# Mutating an antibody Fv against prefoldin subunit 6

The binder covers a helical surface of prefoldin subunit 6 from an unclassified Amoebophrya, where charged and polar side chains surround a few hydrophobic ones. All structures and binding changes here come from a computational model that assesses predicted interfaces, and none is measured.

Target sequence: MVASSGNARGGGPVSQPSPEVTALATEFRELQKQLQTNYDSRMKLLTQQEENQTVAKEFAILEQDGVVYKLIGPVLVRQNLEDAKGNVDKRLNYIKEELDRADKVIVELEKDLEGKKVKLTDLMSAGGAAAPATQPAK

Starting Fv: VH: QVQLVQSGAEVKKPGSSVKVSCKASGYSFRYYHVNWVRQAPGQGLEWMGRIIPSIDDTDYNGKFKGRVTITADKSTSTAYMELSSLRSEDTAVYYCARQNGPRLGFDYWGQGTLVTVSS VL: DIVMTQTPLSLPVTPGEPASISCRSSKSLQDPDGDTNLYWYLQKPGQSPQLLIYQVSNRASGVPDRFSGSGSGTDFTLKISRVEAEDVGVYYCAQSLGTTYTFGGGTKVEIK

This is the structural model for those sequences.
């Protein structure tokens, strides 16, 4: 708690939330932060997926133009291209697995947040306060 | 305050199993990874595996394939690591450690649990 | 598996002097589109490890600014600008490219 800058909440005359409401609100805010962290990670993974899919498309086009590599040194160039394709495919598989995990965690976070929002609303209805809103990022 | 408190030291016979507990407090247990790392006497650190408690997703170091089982009890904020078919080379201090996502380090560690495997 | 090699294995220091620890990976940790997941831990005598540095150069919370990390690709360095008595212990580098964590063998820092 900041005691000096006027952001501190002194003992106001309205209502002071119960220890239960205060603990629940703190948990709710921590979960909202976790949800935002997971959405940010998911967006980064989606960007990486799109970038690697573009590279994979370019490699497919190069295979269709295989005449160039036979004329210049096909064995060496083909091995480099196959290695690069393999690395991109492994990266795409890794990204897909991480996206699946992120989606599952987000679902669990959203369920947990909704449950806490309902509890908080019920407790605050006895005291007349509104529940916090939750909005997932695209 | 973030704390990870582990179960006490154990002495085990070869061929048996051990299950070490790790009780977390001071944070939202379900949404942080729990990792297990061991350290044999006079040796370095060795990662064993991790669990994501919210989705019960586990991943293991292939060296321990089939011998390590990591679980979590979300209602008690406790992670467990069970190592089966114990051998003398499994004598080590076993640590649990918290991680906020797969790309961050282990920011809080338990005190360690000595497991001694001897005849 | 990626092998992490630390040098030196033992580093005797005089308080107030700088120290430098090297960590080399058997394989590039550079991801063109991602962060480099390279970490440094300190294990003080009789204690659990503690995180010093994550993602090559970011200090963990509460870590003094005399600790700094640098490097790229396969070569990484931890520097202590002025070693203090409380800095003794074993330093470990670690990596987590993909899902598997691999630790270096450790560097023991001790007072001369």
């Amino acid at each position: 708690m900041v005691a000096s800058s006027g952001n501190a909440r002194g003992g106001g005359p309205v209502s002071q939330p119960s220890p239960e409401v205060t603990a629940l609100a703190t948990e709710f805010r921590e979960l909202q932060k976790q949800l935002q962290t997971n959405y940010d990670s998911r967006m980064k993974l989606l960007t990486q997926q799109e970038e690697n899919q573009t590279v994979a498309k370019e490699f497919a086009i190069l295979e269709q133009d295989g005449v160039v590599y036979k004329l210049i040194g096909p064995v060496l160039v083909r091995q480099n291209l196959e290695d690069a394709k393999g690395n991109v495919d492994k990266r795409l598989n890794y990204i897909k697995e991480e996206l699946d995990r992120a989606d599952k965690v987000i679902v669990e976070l959203e369920k947990d947040l909704e449950g806490k929002k309902v509890k908080l609303t019920d407790l605050m209805s006895a005291g007349g306060a509104a529940a916090p809103a939750t909005q997932p990022a695209k | 305050q973030v704390q990870l408190v582990q179960s006490g030291a154990e002495v085990k016979k070869p061929g048996s199993s051990v299950k070490v507990s790790c009780k977390a407090s001071g944070y939202s247990f379900r949404y942080y990874h729990v990792n297990w790392v061991r350290q044999a006497p006079g040796q370095g650190l060795e990662w064993m595996g991790r669990i994501i408690p919210s989705i019960d997703d586990t991943d293991y170091n292939g060296k321990f394939k089939g011998r390590v089982t990591i679980t979590a009890d979300k209602s008690t904020s406790t992670a467990y690591m069970e190592l089966s078919s114990l051998r003398s080379e499994d004598t080590a201090v076993y640590y649990c450690a918290r991680q906020n996502g797969p790309r961050l380090g282990f920011d809080y560690w338990g005190q360690g649990t000595l497991v001694t495997v001897s005849s | 598996d990626i092998v992490m090699t630390q040098t030196p294995l033992s580093l005797p220091v005089t308080p107030g002097e700088p120290a430098s620890i090297s960590c080399r990976s058997s394989k590039s940790l550079q991801d063109p589109d991602g962060d480099t997941n390279l970490y440094w831990y300190l294990q003080k005598p009789g204690q659990s490890p503690q995180l010093l540095i994550y993602q090559v150069s970011n200090r963990a919370s509460g870590v003094p600014d005399r600790f700094s990390g640098s490097g790229s690709g396969t070569d990484f360095t931890l520097k202590i600008s002025r070693v203090e008595a409380e800095d003794v212990g074993v330093y470990y580098c670690a990596q987590s490219l993909g899902t598997t964590y691999t630790f270096g063998g450790g560097t023991k820092v001790e007072i001369k």

Binder residues are labelled heavy or light and numbered sequentially along each chain. Each candidate is made from the working design, the best so far, and compared with it.

## Heavy I55->D

Against the working design, heavy I55->D loses heavily on predicted affinity. The CDR-H2 isoleucine rests against target R101, K104 and V105, whereas the aspartate candidate has no reliable placement. Nearby positive charges apparently cannot compensate for lost hydrophobic packing.

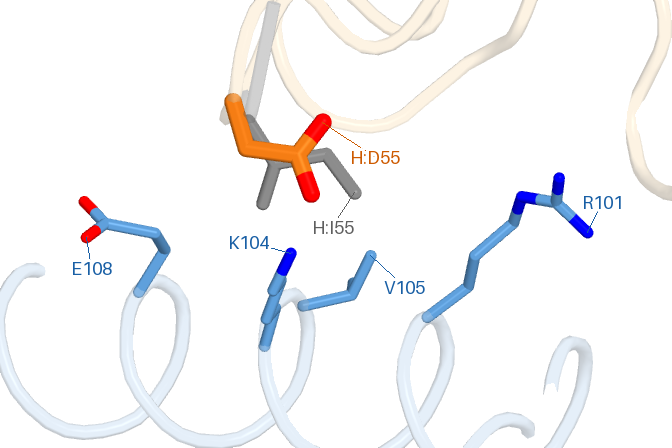
Heavy I55->D is overlaid on the earlier pose, with the old side chain gray, the new one orange, and target R101, K104, V105 and E108 blue. Only one of the repeated predictions is pictured each time, with dashes for its possible hydrogen bonds; the description keeps to bonds found in a majority of the models.

## Light D35->G

The modelled effect of light D35->G is strongly unfavorable for binding. The CDR-L1 aspartate forms a salt bridge with target K44, and with glycine the binder's position becomes uncertain. Losing a polar side chain or loosening the loop could be responsible.

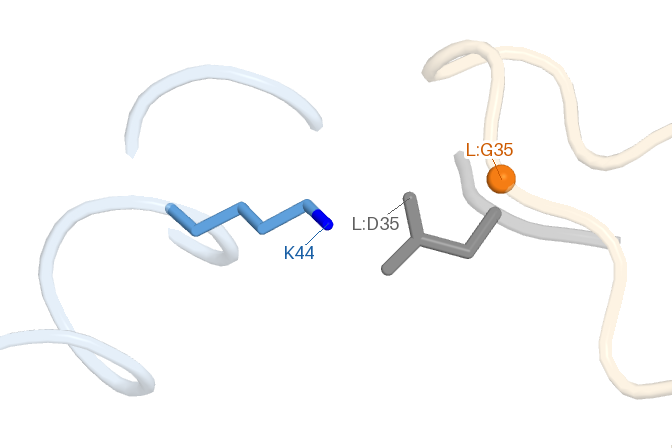
Light D35->G is overlaid on the earlier pose beside target K44.

## Heavy I55->T

Much weaker binding is computed for heavy I55->T. No dependable arrangement replaces the packing against target R101, K104 and V105. Threonine is branched like isoleucine but smaller and more polar, so branching alone seems insufficient.

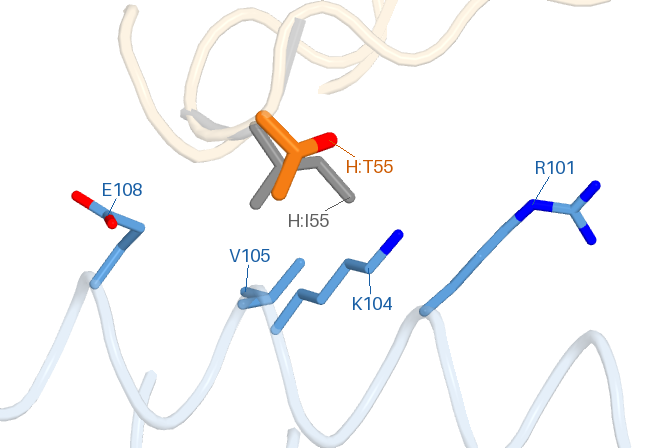
Heavy I55->T is overlaid on the earlier pose near target R101, K104, V105 and E108.

## Light P32->N

Relative to the working design, light P32->N makes a better predicted binder. The CDR-L1 proline has no consistent target contact, while asparagine grazes target N52 and R91. An amide may suit this polar patch, or removing proline may free the loop. The mutation is carried forward.

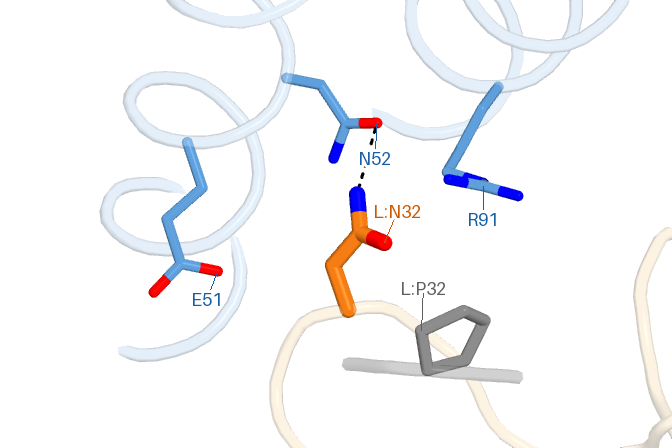
Light P32->N is shown with target E51, N52 and R91.

## Heavy Y27->W

With heavy Y27->W, predicted binding likely ranks alongside that of the working design. Neither aromatic side chain steadily engages the target from this CDR-H1 position. Heavy Y31 stops packing against target Q34 at no evident cost, and the mutation is not kept.

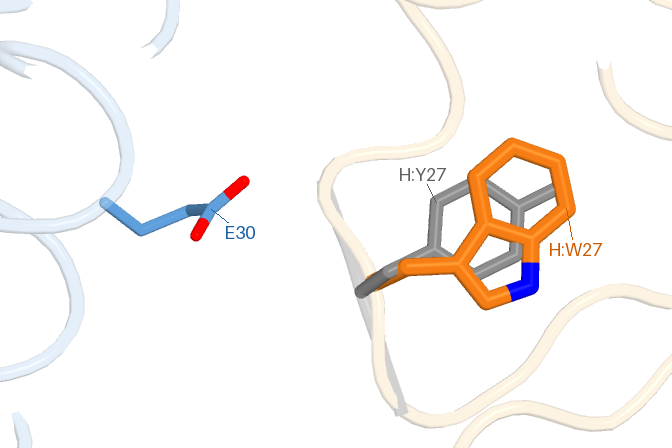
Heavy Y27->W is shown with target E30.

## Heavy Y31->E

Heavy Y31->E loses to the working design on predicted affinity by a wide margin. This CDR-H1 tyrosine lies against target L31, Q34, E108, L109 and D112, and hydrogen bonds to target D112 and the target E108 backbone. The glutamate candidate cannot be placed reliably, plausibly because it removes the ring and brings negative charge to an acidic patch.

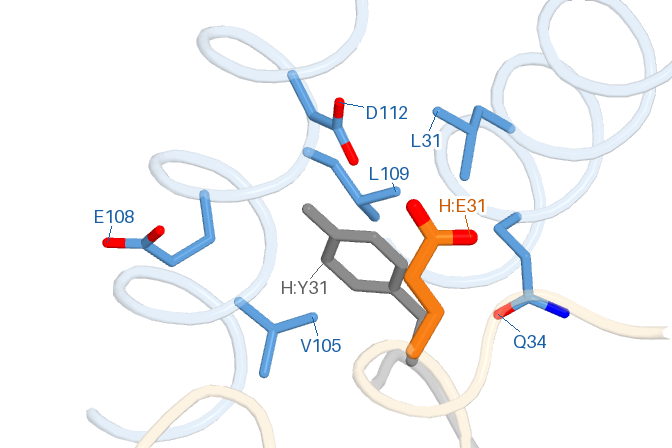
Heavy Y31->E is overlaid on the earlier pose among target L31, Q34, E108, L109 and D112.

## Heavy Y31->N

The predicted effect of heavy Y31->N is unfavorable for binding. Asparagine keeps the packing with target L31 and L109 and the hydrogen bond to target D112, and adds a backbone hydrogen bond with target Q34. The tyrosine's other contacts disappear.

Elsewhere, heavy R30 gains packing and a salt bridge with target D112, and heavy I52 replaces heavy I55 against target R101. These gains seem not to make up for the ring's broad coverage.

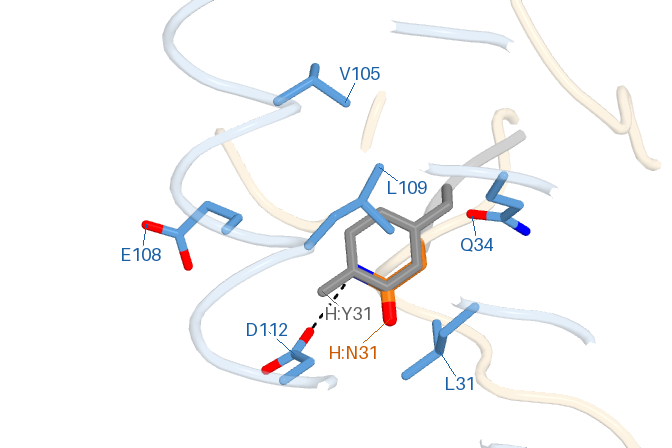
Heavy Y31->N is shown among target L31, Q34, E108, L109 and D112.

## Heavy I55->Q

For heavy I55->Q, computed binding is far weaker. Isoleucine's fit against target R101, K104 and V105 gives way to an uncertain pose. Glutamine has ample length, which suggests that nonpolar character matters here more than reach.

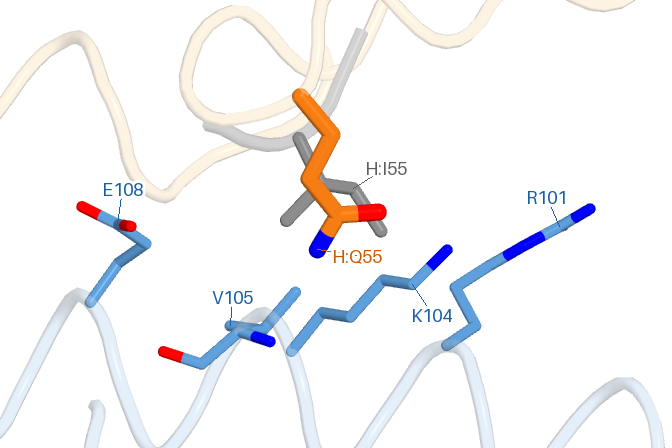
Heavy I55->Q is shown near target R101, K104, V105 and E108.

## Heavy R30->K

Heavy R30->K makes a binder predicted to be roughly equivalent to the working design. The CDR-H1 arginine, paired with target E108 at the start, now only brushes target D112. Lysine forms a salt bridge with that aspartate, but such pairs often gain little when water competes for them. Arginine stays.

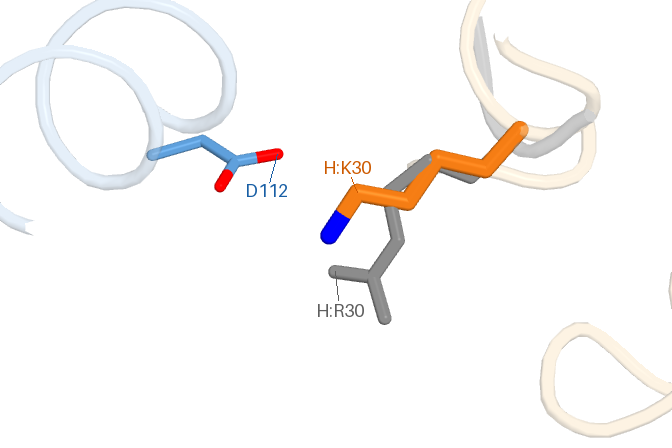
Heavy R30->K is shown beside target D112.

## Heavy Y31->L

With heavy Y31->L, the candidate is expected to rank far below the working design as a binder. No trustworthy pose replaces the tyrosine's packing and its hydrogen bonds to target E108 and D112. Hydrophobic bulk alone appears inadequate, consistent with the milder loss for asparagine, which can still hydrogen bond.

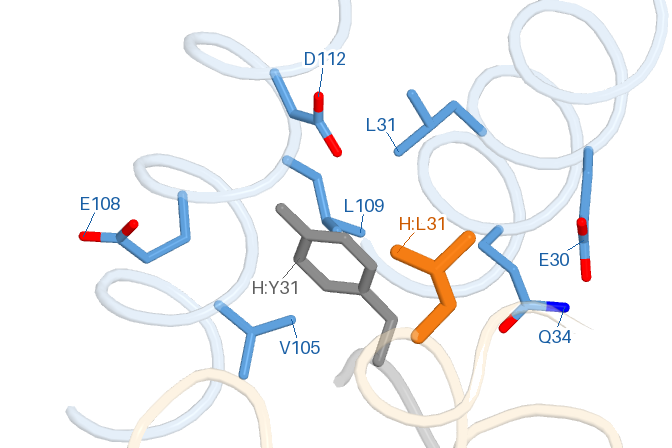
Heavy Y31->L is shown among target L31, Q34, E108, L109 and D112.

## Light G98->L

Against the working design, light G98->L wins on predicted affinity. The CDR-L3 glycine scarcely reaches target Y94, while leucine lies against both target R91 and Y94, probably filling unused space. Light L97 also gains a backbone hydrogen bond with target R91, although light K27 approaches the similarly charged target K90. The mutation is carried forward.

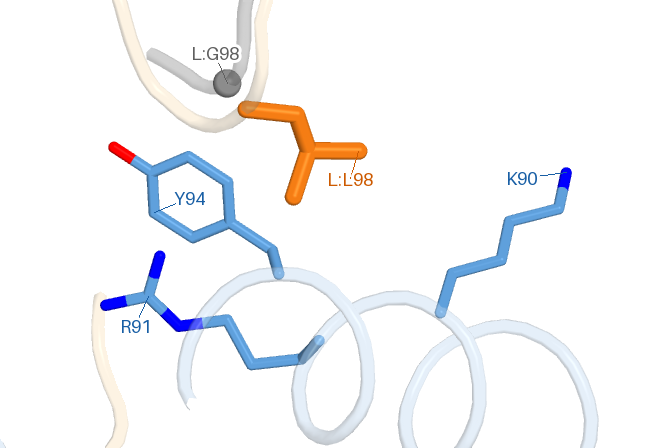
Light G98->L is shown with target K90, R91 and Y94.

## Heavy H33->R

The modelled effect of heavy H33->R is favorable for binding. The CDR-H1 histidine makes no lasting target contact, whereas the longer, positive arginine forms a salt bridge with target E98, a likely source of the gain.

Heavy I52 now meets target R101, and light D31 gains a hydrogen bond to target N52 and packing with target R91. Light K27 is no longer close to target K90. Light D35 loses its salt bridge with target K44, so that bridge alone may not explain the earlier cost of glycine there. Heavy R33 joins the working design.

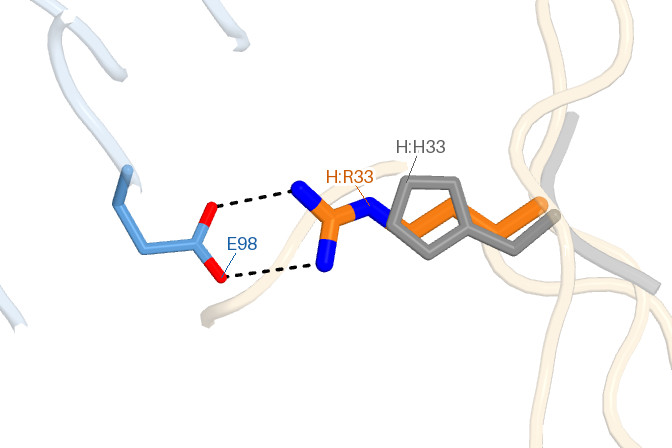
Heavy H33->R is shown beside target E98.

## Light D31->I

Much weaker binding is computed for light D31->I. The CDR-L1 aspartate sits against target Q48 and R91, hydrogen bonds to target N52 and forms a salt bridge with target R91. Isoleucine can supply neither polar interaction, which probably explains why no convincing pose emerges.

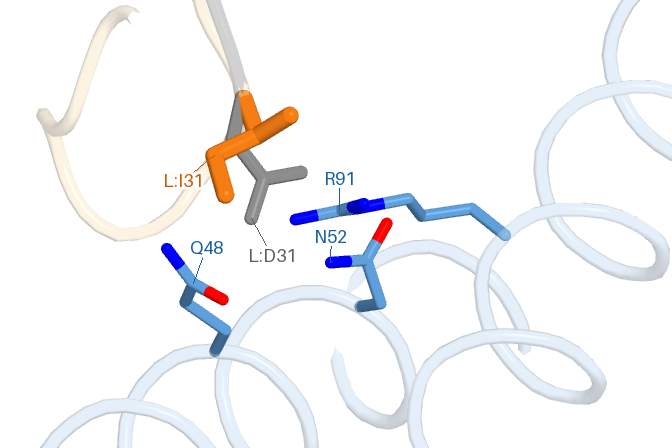
Light D31->I is overlaid on the earlier pose near target Q48, N52 and R91.

## Heavy N100->A

Relative to the working design, heavy N100->A makes a far poorer predicted binder. The CDR-H3 asparagine hydrogen bonds to target Q34. With alanine the binder shifts, and this position makes a backbone hydrogen bond with target R42 instead.

Heavy Y31 loses its packing with target D112, heavy Y32 loses its hydrogen bond to target Q34, and heavy R103 leaves the like charge of target K44. The amide appears to help keep the interface aligned.

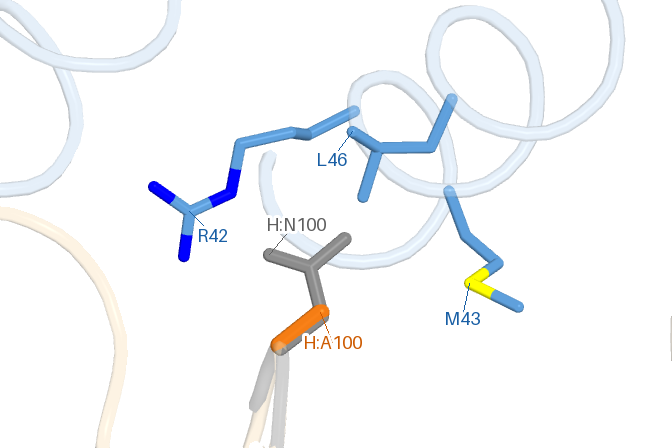
Heavy N100->A is shown near target R42, M43 and L46, with the old binder overlaid on the new pose.

## Heavy D57->R

With heavy D57->R, predicted binding likely ranks far below that of the working design. The CDR-H2 aspartate lies against target R101 and forms a salt bridge with it, while arginine leaves the binder without a well-defined position. Reversing the charge presumably turns attraction into repulsion.

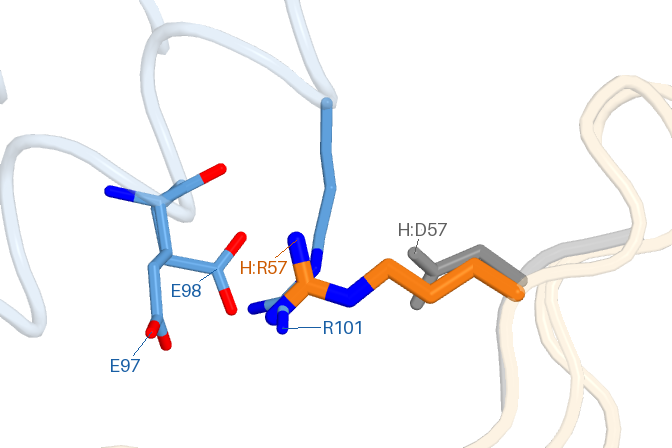
Heavy D57->R is overlaid on the earlier pose near target E97, E98 and R101.

## Light N32->S

Light N32->S loses badly to the working design on predicted affinity. By now the asparagine nestles against target E51, N52 and V55 and hydrogen bonds to target N52. Serine holds no consistent contact and the binder moves, suggesting that the shorter side chain cannot span the gap.

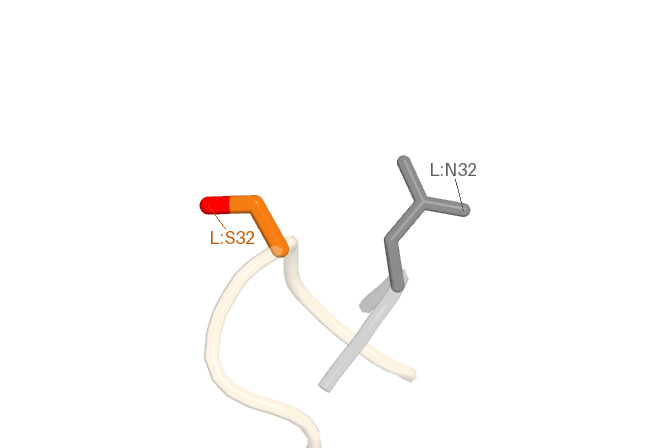
Light N32->S is shown with the old binder overlaid on the new pose and no target residue near enough to draw.

## Heavy N100->T

The computed effect of heavy N100->T is unfavorable for binding. The binder adopts a different pose, exchanging the hydrogen bond to target Q34 for a backbone hydrogen bond with target R42 and packing against target L46. That packing may soften the loss compared with alanine, but neither substitute seems to reproduce the amide's role.

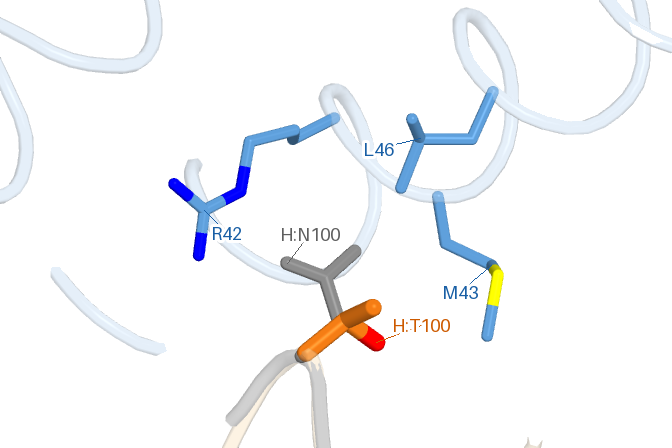
Heavy N100->T is shown near target R42, M43 and L46, with the old binder overlaid on the new pose.

## Light P32->N + light G98->L + heavy H33->R

The best design overall carries these three mutations. It is predicted to bind far better than the starting Fv, and its interface is modelled with confidence.

Final Fv: VH: QVQLVQSGAEVKKPGSSVKVSCKASGYSFRYYRVNWVRQAPGQGLEWMGRIIPSIDDTDYNGKFKGRVTITADKSTSTAYMELSSLRSEDTAVYYCARQNGPRLGFDYWGQGTLVTVSS VL: DIVMTQTPLSLPVTPGEPASISCRSSKSLQDNDGDTNLYWYLQKPGQSPQLLIYQVSNRASGVPDRFSGSGSGTDFTLKISRVEAEDVGVYYCAQSLLTTYTFGGGTKVEIK

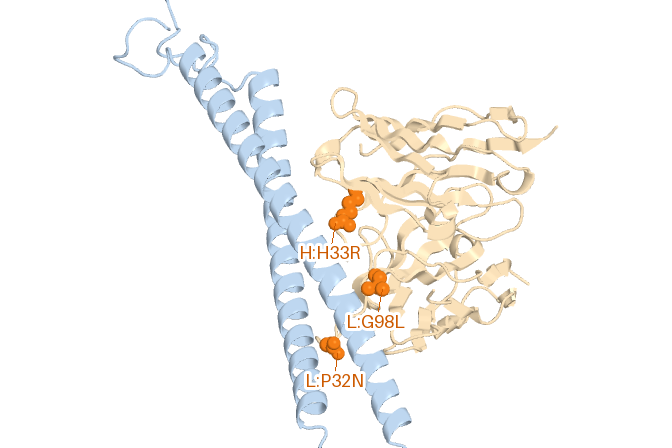
The whole final complex shows the target in pale blue and the binder in pale orange, with the mutated side chains as orange spheres.

## What this target wants from a binder

On the heavy chain, the predictions favor a hydrogen-bonding aromatic ring at Y31, against target E108, L109 and D112, and a hydrophobic side chain at I55, beside target V105. They also favor an amide at heavy N100 for target Q34, and complementary charges, with heavy D57 facing target R101 and heavy R33 facing target E98.

On the light chain, they favor a polar CDR-L1: D31 for target R91, N32 for target N52, and D35, which ends up against target K44 and hydrogen bonded to target Q48. Nonpolar bulk suits light L98, which rests on target R91 in the final design while light T99 covers target Y94.

The predictions argue against polar replacements at heavy I55, removing the ring of heavy Y31, reversing the charge of heavy D57, making light D31 hydrophobic, and shortening heavy N100, light N32 or light D35. The conservative mutations at heavy Y27 and R30 leave expected binding about the same.